# Editing a nanobody against a Bacteroides DUF1573 protein

The surface this nanobody covers on its target, a DUF1573 domain-containing protein from Bacteroides, is made mostly of loops. Prolines and valines offer nonpolar packing, while lysines add positive charge.

Target sequence: MRYFITLMFIIILCGCDNSQMASSSSTPLKSNMNEEEPVFSFSNEVIDLGTIDKKKNEFVTTSFQFANMGTKPLVIKKVDVSCGCVKVDYAKSPIVKGQKSEIKVTLDVRKLNGYFHKKIYIISNVEDDTEELLIKGTIIENL

Starting nanobody: EVQLVESGGGLVQAGGSLRLSCVASGINSNLGFMAWYRQPPGNERDWVATIIGDVLKYADSVKGRFTVSRDNAKNTLYLQMNSLEPEDTATYYCWDLRKGIWGQGTLVTVSS

In silico complex, binder last:
């Protein structure tokens, strides 16, 4: 009997700490979640392709992995690229709650030289938000 | 509360055409973010088409054969289905993606 009361007291203290954490320290992550909206959750929004030898590679393919961590379906309306050297492929169907997807990117390096920095803009049904992705790297021609 | 009622399904021979209707009713009904899905017998529900604002998206399997349109005055979403194939046999559903509401479905059977 005495031991159970002590355990309940410890549990109550842990609950209070969780309350304080939720109200002060953990709110930034929760404040960015909207239970009634789609939400992009990218693993990485910047991909560094490193050094690419265009004598060995005419095209480089990579992908940005994400999930819809919101509660409503996410639809990508279009993807705008900063360069005709960038082609993208993406799911045309609605991406439901918790579903994983990707932005597949093919970079044509044949007309690139040196350092490159290419932005990709995703237009979607996420209100007042345009998701920006970045691919970067350095093109060399003789090694 | 928004309700969706599909109609226009039926039996059609391969190569034929059919137009499905999805009538939305209720307070604040809006056709701004709608989709068509289909469920073949014994299979999972597959995406067919989405309309969001003026943007139209189609599954590769129906592109060029199916067309989504809407009539806001009648609060009705349409799916025009041409050049039907036996693989198009399914129960067709409309979905209000903003409100998360599905219709009850309408059966389309395409015979060879």
């Amino acid at each position: 009997m005495r031991y159970f009361i002590t355990l309940m007291f410890i549990i109550i203290l842990c609950g209070c700490d969780n309350s304080q954490m939720a109200s002060s320290s953990s709110t930034p992550l929760k404040s960015n979640m909207n239970e009634e909206e789609p939400v992009f959750s990218f693993s990485n929004e910047v991909i560094d392709l490193g050094t690419i030898d265009k004598k060995k590679n005419e095209f480089v393919t990579t992908s940005f992995q994400f999930a819809n961590m919101g509660t409503k379906p996410l639809v990508i309306k279009k993807v705008d690229v900063s360069c005709g050297c960038v082609k993208v492929d993406y799911a045309k169907s609605p991406i439901v709650k918790g579903q994983k997807s990707e932005i597949k990117v093919t970079l044509d390096v044949r007309k690139l030289n040196g350092y490159f920095h290419k932005k990709i803009y995703i237009i979607s049904n996420v209100e007042d938000d345009t998701e920006e992705l970045l691919i970067k790297g350095t093109i060399i021609e003789n090694l | 509360e928004v309700q969706l009622v599909e109609s226009g399904g039926g039996l059609v021979q391969a190569g034929g055409s059919l137009r499905l209707s999805c009538v939305a009713s209720g307070i604040n009904s809006n056709l701004g973010f709608m989709a068509w899905y289909r469920q073949p017998p014994g299979n999972e529900r597959d995406w067919v088409a989405t309309i969001i604002g003026d943007v139209l998206k189609y599954a590769d399997s129906v592109k060029g054969r199916f067309t989504v349109s809407r009539d806001n005055a009648k609060n009705t979403l349409y799916l025009q289905m041409n050049s039907l194939e036996p693989e198009d046999t399914a129960t067709y559903y409309c979905w209000d993606l903003r409100k998360g509401i599905w219709g009850q479905g309408t059966l389309v059977t395409v015979s060879s």

All structures and binding effects described here are computed, not measured. Numbering is sequential along each chain and follows no antibody scheme.

At the start, the binder's Phe33 in CDR1 rests on target Val75 and Asn125, and framework Trp47 covers target Lys92, Ser93 and Pro94. In CDR2, Ile52 and Lys57 meet target Lys77. In CDR3, Trp95 and Leu97 lie against target Pro73. Each round edits the baseline, meaning the best design so far, and is compared with it.

## Round 1: I52V and R98W

I52V with R98W has a strongly negative predicted effect. In the baseline, binder Ile52 lies against target Lys77 and Asn125, while Arg98 in CDR3 grazes target Lys72. Valine removes a carbon from a packing side chain and tryptophan adds a bulky ring. The variant has no reliable pose to show which change matters.

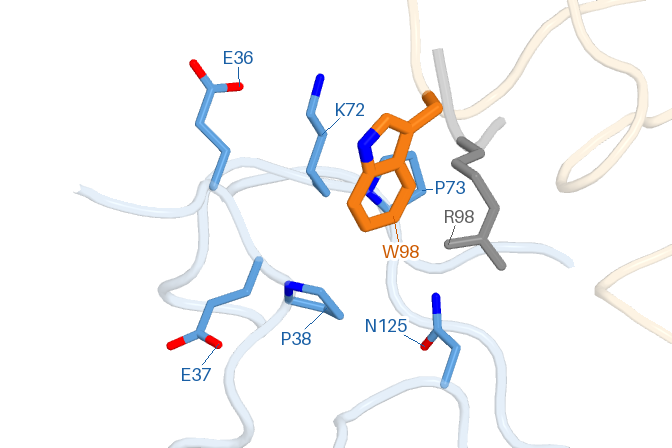
R98W, with the old side chain in gray, the new one in orange, and target residues including Lys72, Pro73 and Asn125 in blue. Dashes in these pictures mark polar contacts in a single prediction; the text counts only contacts that most of the models share.

## Round 2: I52R and K99S

For I52R with K99S, the predicted effect is strongly negative. Binder Lys99 in CDR3 only brushes target Lys72, whereas Ile52 provides real packing. Arginine would bring a positive charge near target Lys77, a plausible penalty, though the variant's placement is too uncertain to confirm it.

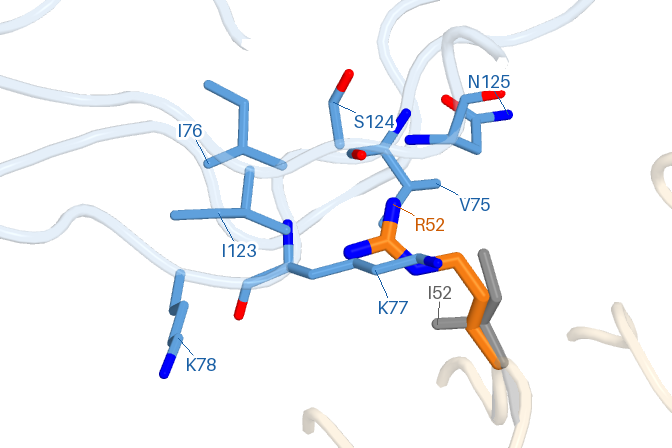
I52R near target Val75, Lys77 and Asn125.

## Round 3: L97V and R98I

Combining L97V and R98I gives a large negative predicted effect. Binder Leu97 normally spans target Pro73 and Pro94. The shorter valine may not reach both rings, and isoleucine at 98 offers target Lys72 no polar partner, but no dependable pose emerges to test either idea.

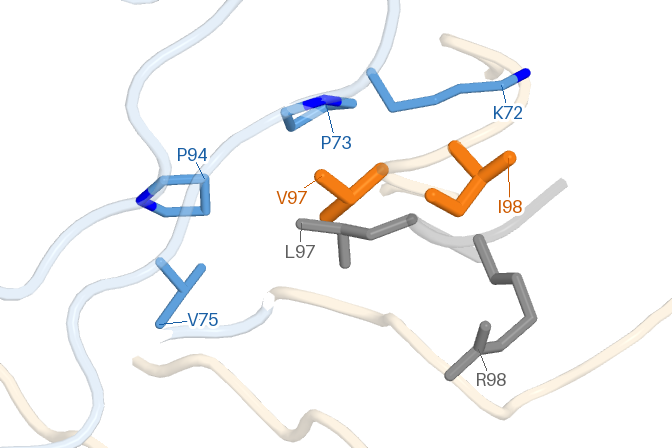
L97V and R98I with target Lys72, Pro73, Val75 and Pro94.

## Round 4: T50I and L97S

The predicted effect of T50I with L97S is sharply negative. Binder Thr50 in CDR2 sits at the edge of target Pro94. Serine at 97 gives up the hydrocarbon that covers the target prolines, which could be costly. With the variant's position unresolved, the part played by Ile50 is unknown.

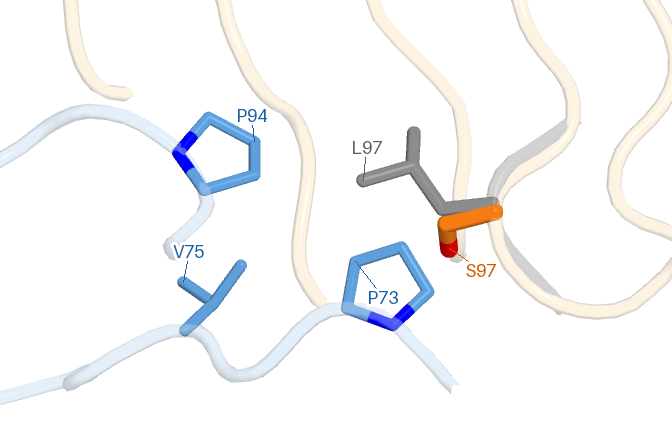
L97S beside target Pro73, Val75 and Pro94.

## Round 5: F33Y and V55F

F33Y and V55F together have a negative predicted effect. In CDR2, Phe55 settles on target Val75 and Lys77, where valine only skimmed the lysine. However, binder Tyr33 keeps none of phenylalanine's steady contacts. Binder Ile52 and Lys57 also release target Lys77, and Lys57 loses its hydrogen bond to that backbone. The losses appear to outweigh the new packing.

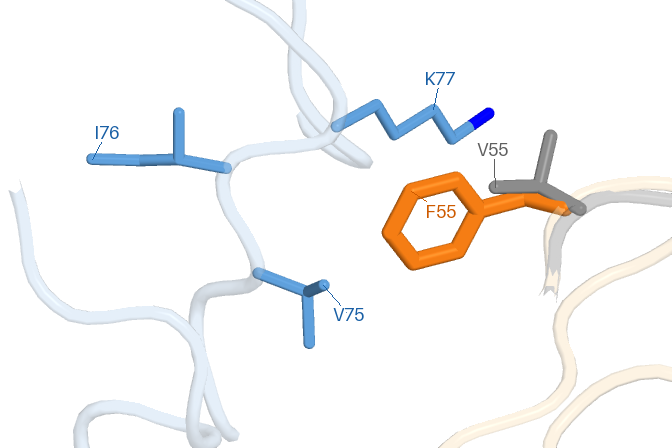
V55F with target Val75, Ile76 and Lys77.

## Round 6: F33Y and R98K

Pairing F33Y with R98K is strongly negative in the prediction. The variant cannot be placed reliably. Lysine keeps a positive charge near target Lys72, and tyrosine adds a hydroxyl to the ring that lay on target Val75. Both Tyr33 designs fare poorly, suggesting that the hydroxyl is unwelcome, although neither tests it alone.

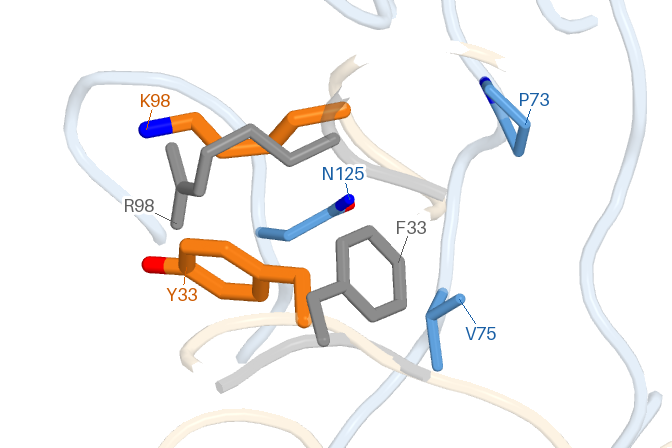
F33Y and R98K with target Pro73, Val75 and Asn125.

## Round 7: L97Y and R98Y

With L97Y and R98Y, the predicted effect is negative. Binder Tyr97 lies against target Lys72 and Pro73 and hydrogen-bonds to Lys72, Asn125 and the Pro73 backbone. Binder Lys57 gains a hydrogen bond to target Tyr90, while Tyr98 remains as marginal as the arginine it replaces. Leucine's contact with target Pro94 disappears, but the contacts do not clearly explain the result. Extra hydrogen bonds need not help, since polar groups must give up water to form them.

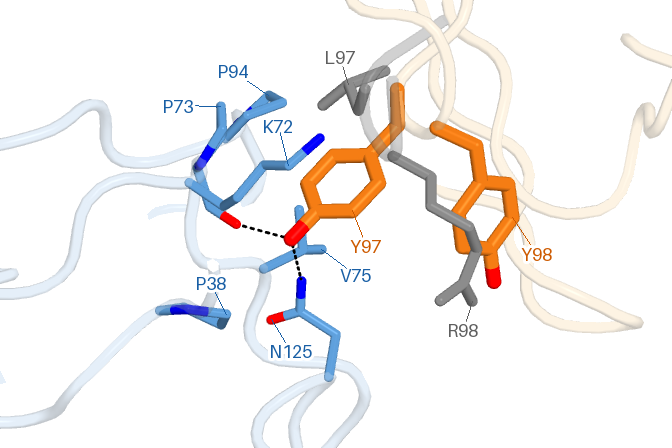
L97Y and R98Y among target Lys72, Pro73, Pro94 and Asn125.

## Round 8: N30S and R98D

N30S with R98D has a positive predicted effect. Where binder Arg98 hardly reached target Lys72, Asp98 forms a salt bridge and a backbone hydrogen bond with it. Exchanging a like charge for an opposite one probably explains the gain, and fits the poor showing of designs with tryptophan, isoleucine, lysine or tyrosine here. Position 30 in CDR1 has no steady target contact before or after, though an indirect contribution remains possible. Both edits enter the baseline.

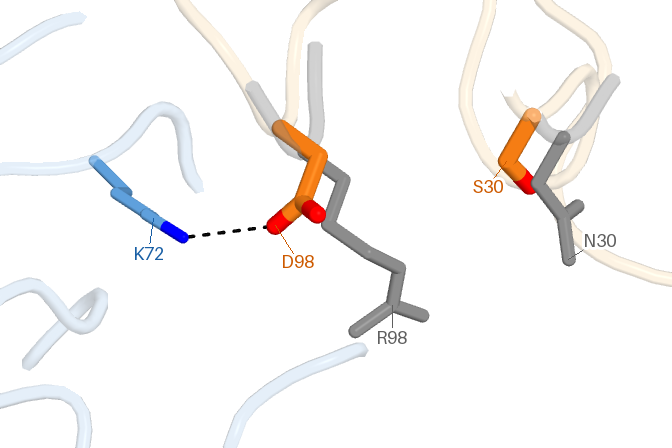
R98D and N30S, shown with target Lys72.

## Round 9: V55F and K57N

The prediction for V55F with K57N is positive. Binder Phe55 takes over the packing that Val55 makes on target Lys77 in this baseline, offering a broad ring to the long lysine side chain. Binder Asn57 gives up the packing and backbone hydrogen bond at Lys77 and only brushes target Lys92. The nanobody shifts, and its Ile52 trades target Asn125 for Val75.

Removing a positive charge near two target lysines may help, as may the nonpolar pairing of isoleucine with valine. V55F also appears in the unfavorable round 5, so the accompanying residues evidently matter. Both edits are carried forward alongside N30S and R98D.

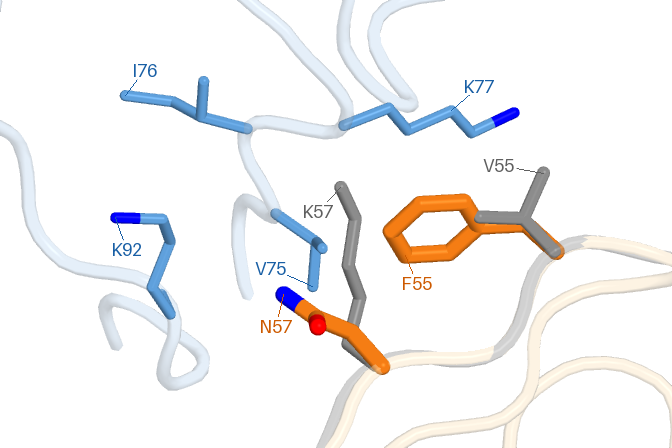
K57N and V55F with target Val75, Lys77 and Lys92.

## Round 10: M34V and L97F

M34V plus L97F produces a large negative predicted effect. Binder Phe97 still covers both target prolines, and Phe55 gains target Val75. Yet binder Phe33 loses the contact it has in this baseline with target Pro73, and Asp98 loses its backbone hydrogen bond to target Lys72. The larger ring may displace its neighbors. Position 34 in CDR1 has no steady target contact in either form, but could alter the loop's support.

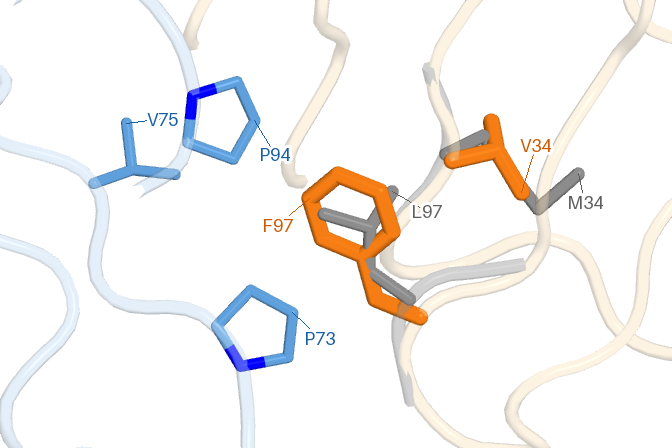
L97F and M34V with target Pro73, Val75 and Pro94.

## Round 11: T50N and N57K

T50N and N57K come out strongly negative in the prediction. Asparagine makes binder position 50 more polar beside target Val75 and Pro94, which threonine lightly touches. Lysine at 57 restores a positive charge near target Lys92. Either could hurt, and no trustworthy pose separates them.

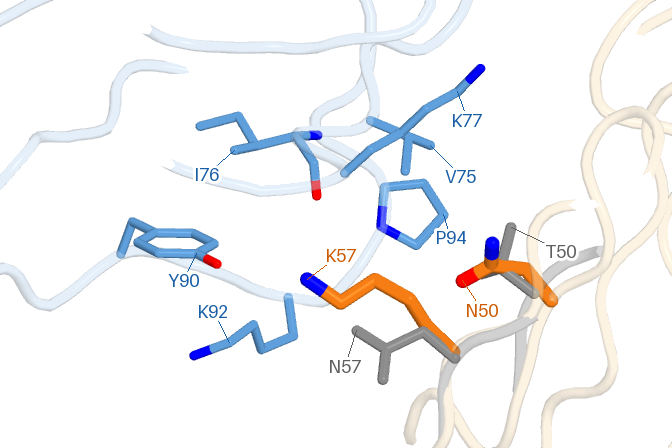
N57K and T50N near target Val75, Lys77, Lys92 and Pro94.

## Round 12: I52F and F55T

For I52F with F55T, the predicted effect is negative by a wide margin. The edits enlarge the binder side chain on target Val75 and remove the ring lying on target Lys77. Moving the aromatic group along CDR2 may spoil both fits, although the new binding geometry is uncertain.

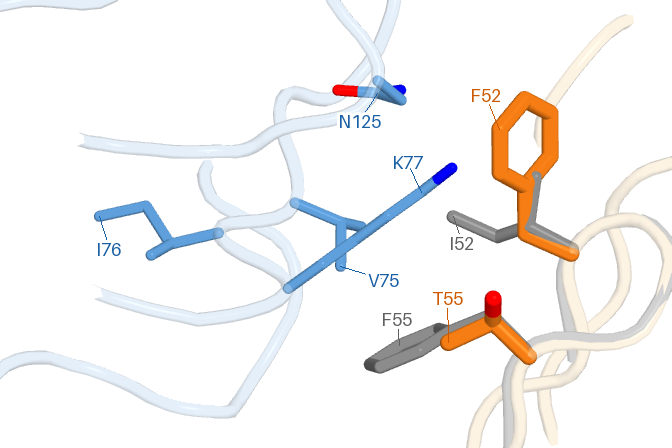
I52F and F55T beside target Val75, Lys77 and Asn125.

## Round 13: I52Y and N57Y

Introducing I52Y and N57Y has a strongly negative predicted effect. Binder Tyr52 contacts target Lys77 and Asn125 instead of Val75. Tyr57 reaches much more of the target than asparagine did, touching Val75, Lys77 and Lys92 and hydrogen-bonding to the Lys77 backbone. These richer contacts do not account for the decline, but every design replacing Ile52 has fared badly.

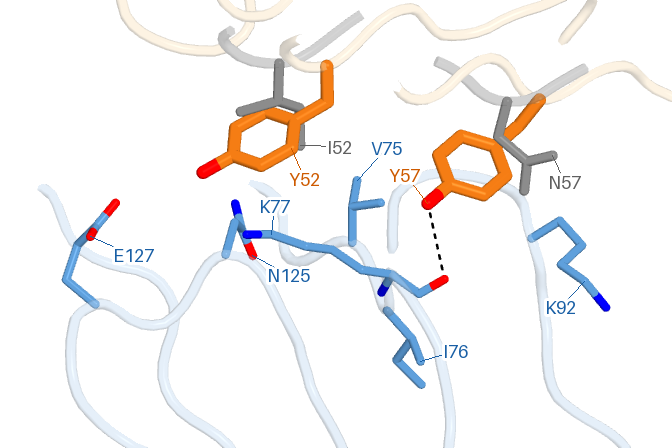
I52Y and N57Y among target Val75, Lys77, Lys92 and Asn125.

## Round 14: L97R and K99T

L97R with K99T yields a steeply negative predicted effect. Threonine replaces a binder lysine that scarcely meets the target. Arginine puts a charge where leucine covered target Pro73 and Pro94, not far from Lys72. That mismatch is the likelier cause, but there is no reliable pose to verify it.

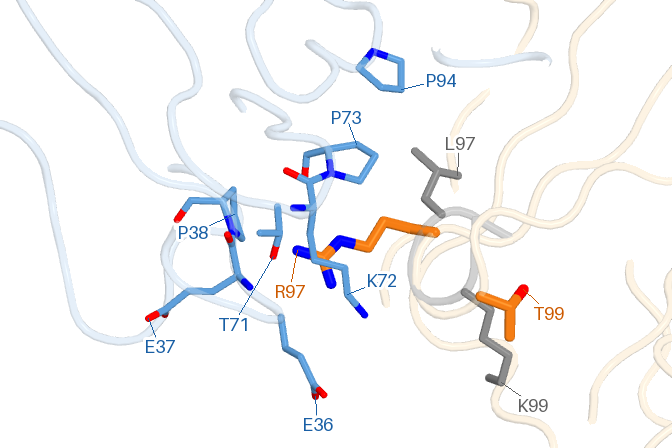
L97R and K99T near target Lys72, Pro73 and Pro94.

## Round 15: T50W and W95Y

The predicted effect of T50W with W95Y is negative. Unlike threonine, binder Trp50 packs against target Val75, Lys77 and Pro94 and hydrogen-bonds to the Lys92 backbone. The nanobody moves, bringing its Asn57 against target Lys92. Meanwhile, binder Tyr95 only grazes target Pro73, where tryptophan covered both Pro73 and Val96. The new contacts apparently fail to make up for that loss or for the movement.

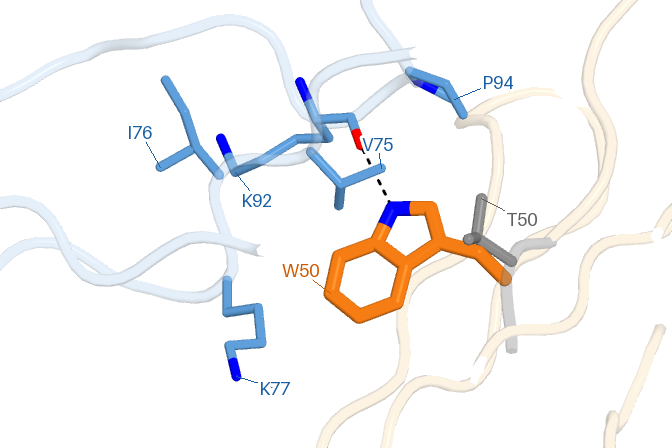
T50W with target Val75, Lys77, Lys92 and Pro94.

## Round 16: F33I and L97P

F33I with L97P is roughly neutral in the prediction. Binder Ile33 retains target Pro73 and Val75, and Pro97 retains both target prolines. Elsewhere, binder Ala35 and Thr50 take over target Pro94 from Trp47, Ile52 moves from target Val75 to Asn125, and Asp98 loses its backbone hydrogen bond. These nonpolar replacements seem to preserve enough packing to break even, and the baseline stays unchanged.

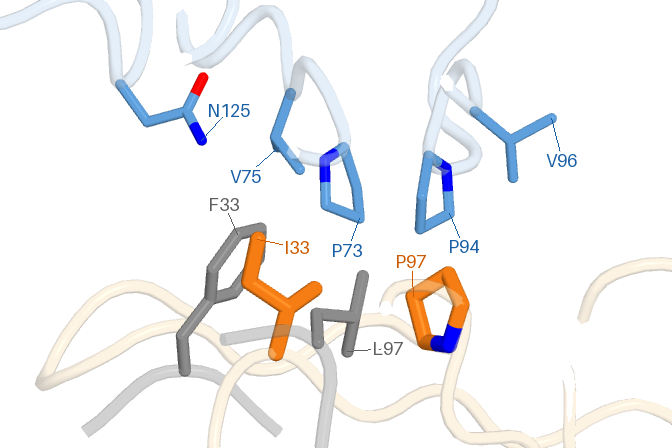
F33I and L97P with target Pro73, Val75 and Pro94.

## Round 17: F33I and N57D

When F33I is paired with N57D, the predicted effect is negative. Binder Ile33 now touches target Asn125 in place of Pro73 and Val75. Binder Asp57 rests against target Lys92 without forming a salt bridge, and binder Lys63 brings a like charge close to that lysine. Although binder Trp95 gains target Pro94, Asp98 loses its salt bridge with target Lys72. Poorer charge pairing may contribute, and neither edit is kept.

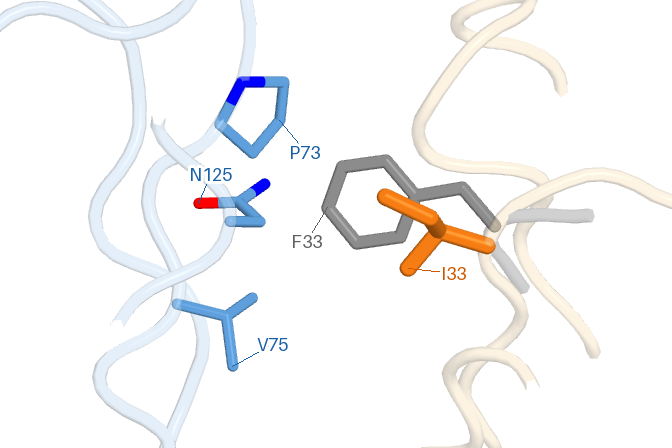
F33I beside target Pro73, Val75 and Asn125.

## The resulting design: N30S, V55F, K57N and R98D

The best design is the baseline established in round 9. Relative to the start, its predicted effect is strongly positive, and its interface is modelled with confidence.

Final nanobody: EVQLVESGGGLVQAGGSLRLSCVASGINSSLGFMAWYRQPPGNERDWVATIIGDFLNYADSVKGRFTVSRDNAKNTLYLQMNSLEPEDTATYYCWDLDKGIWGQGTLVTVSS

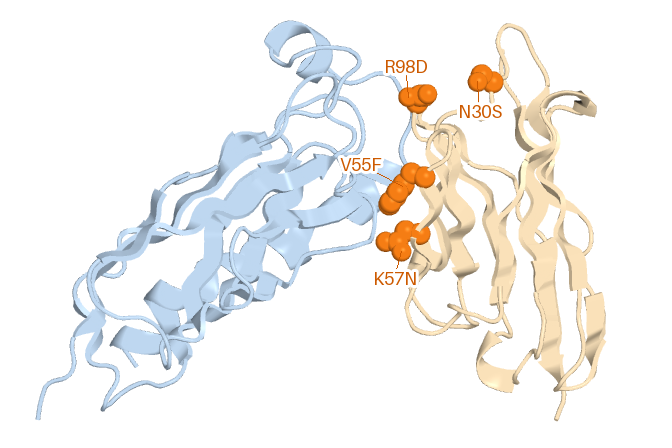
The whole final complex, with the target in pale blue, the binder in pale orange, and the side chains changed by N30S, V55F, K57N and R98D as orange spheres.

## What this target wants from a binder

The predictions favor nonpolar cover over the target's prolines and valines. Binder Phe33 covers target Pro73 and Val75, Trp95 covers Pro73 and Val96, Leu97 spans Pro73 and Pro94, and Trp47 lies along Lys92 to Pro94. In CDR2, they favor isoleucine at 52 against target Val75, and phenylalanine at 55 against target Lys77 together with a neutral asparagine at 57. At binder position 98, they favor an aspartate that pairs with target Lys72.

Because edits come in pairs, rules for single positions remain inferences. The predictions disfavor designs that replace binder Thr50, Ile52 or Trp95, put tyrosine at 33, or face the target's lysines with positive charge at 57 or 98. At 97, polar, charged and aromatic replacements all accompany losses, as does valine, and only proline paired with Ile33 holds level. Overall, the predictions favor well-fitted nonpolar side chains and a well-placed negative charge over bulky residues that simply add contacts.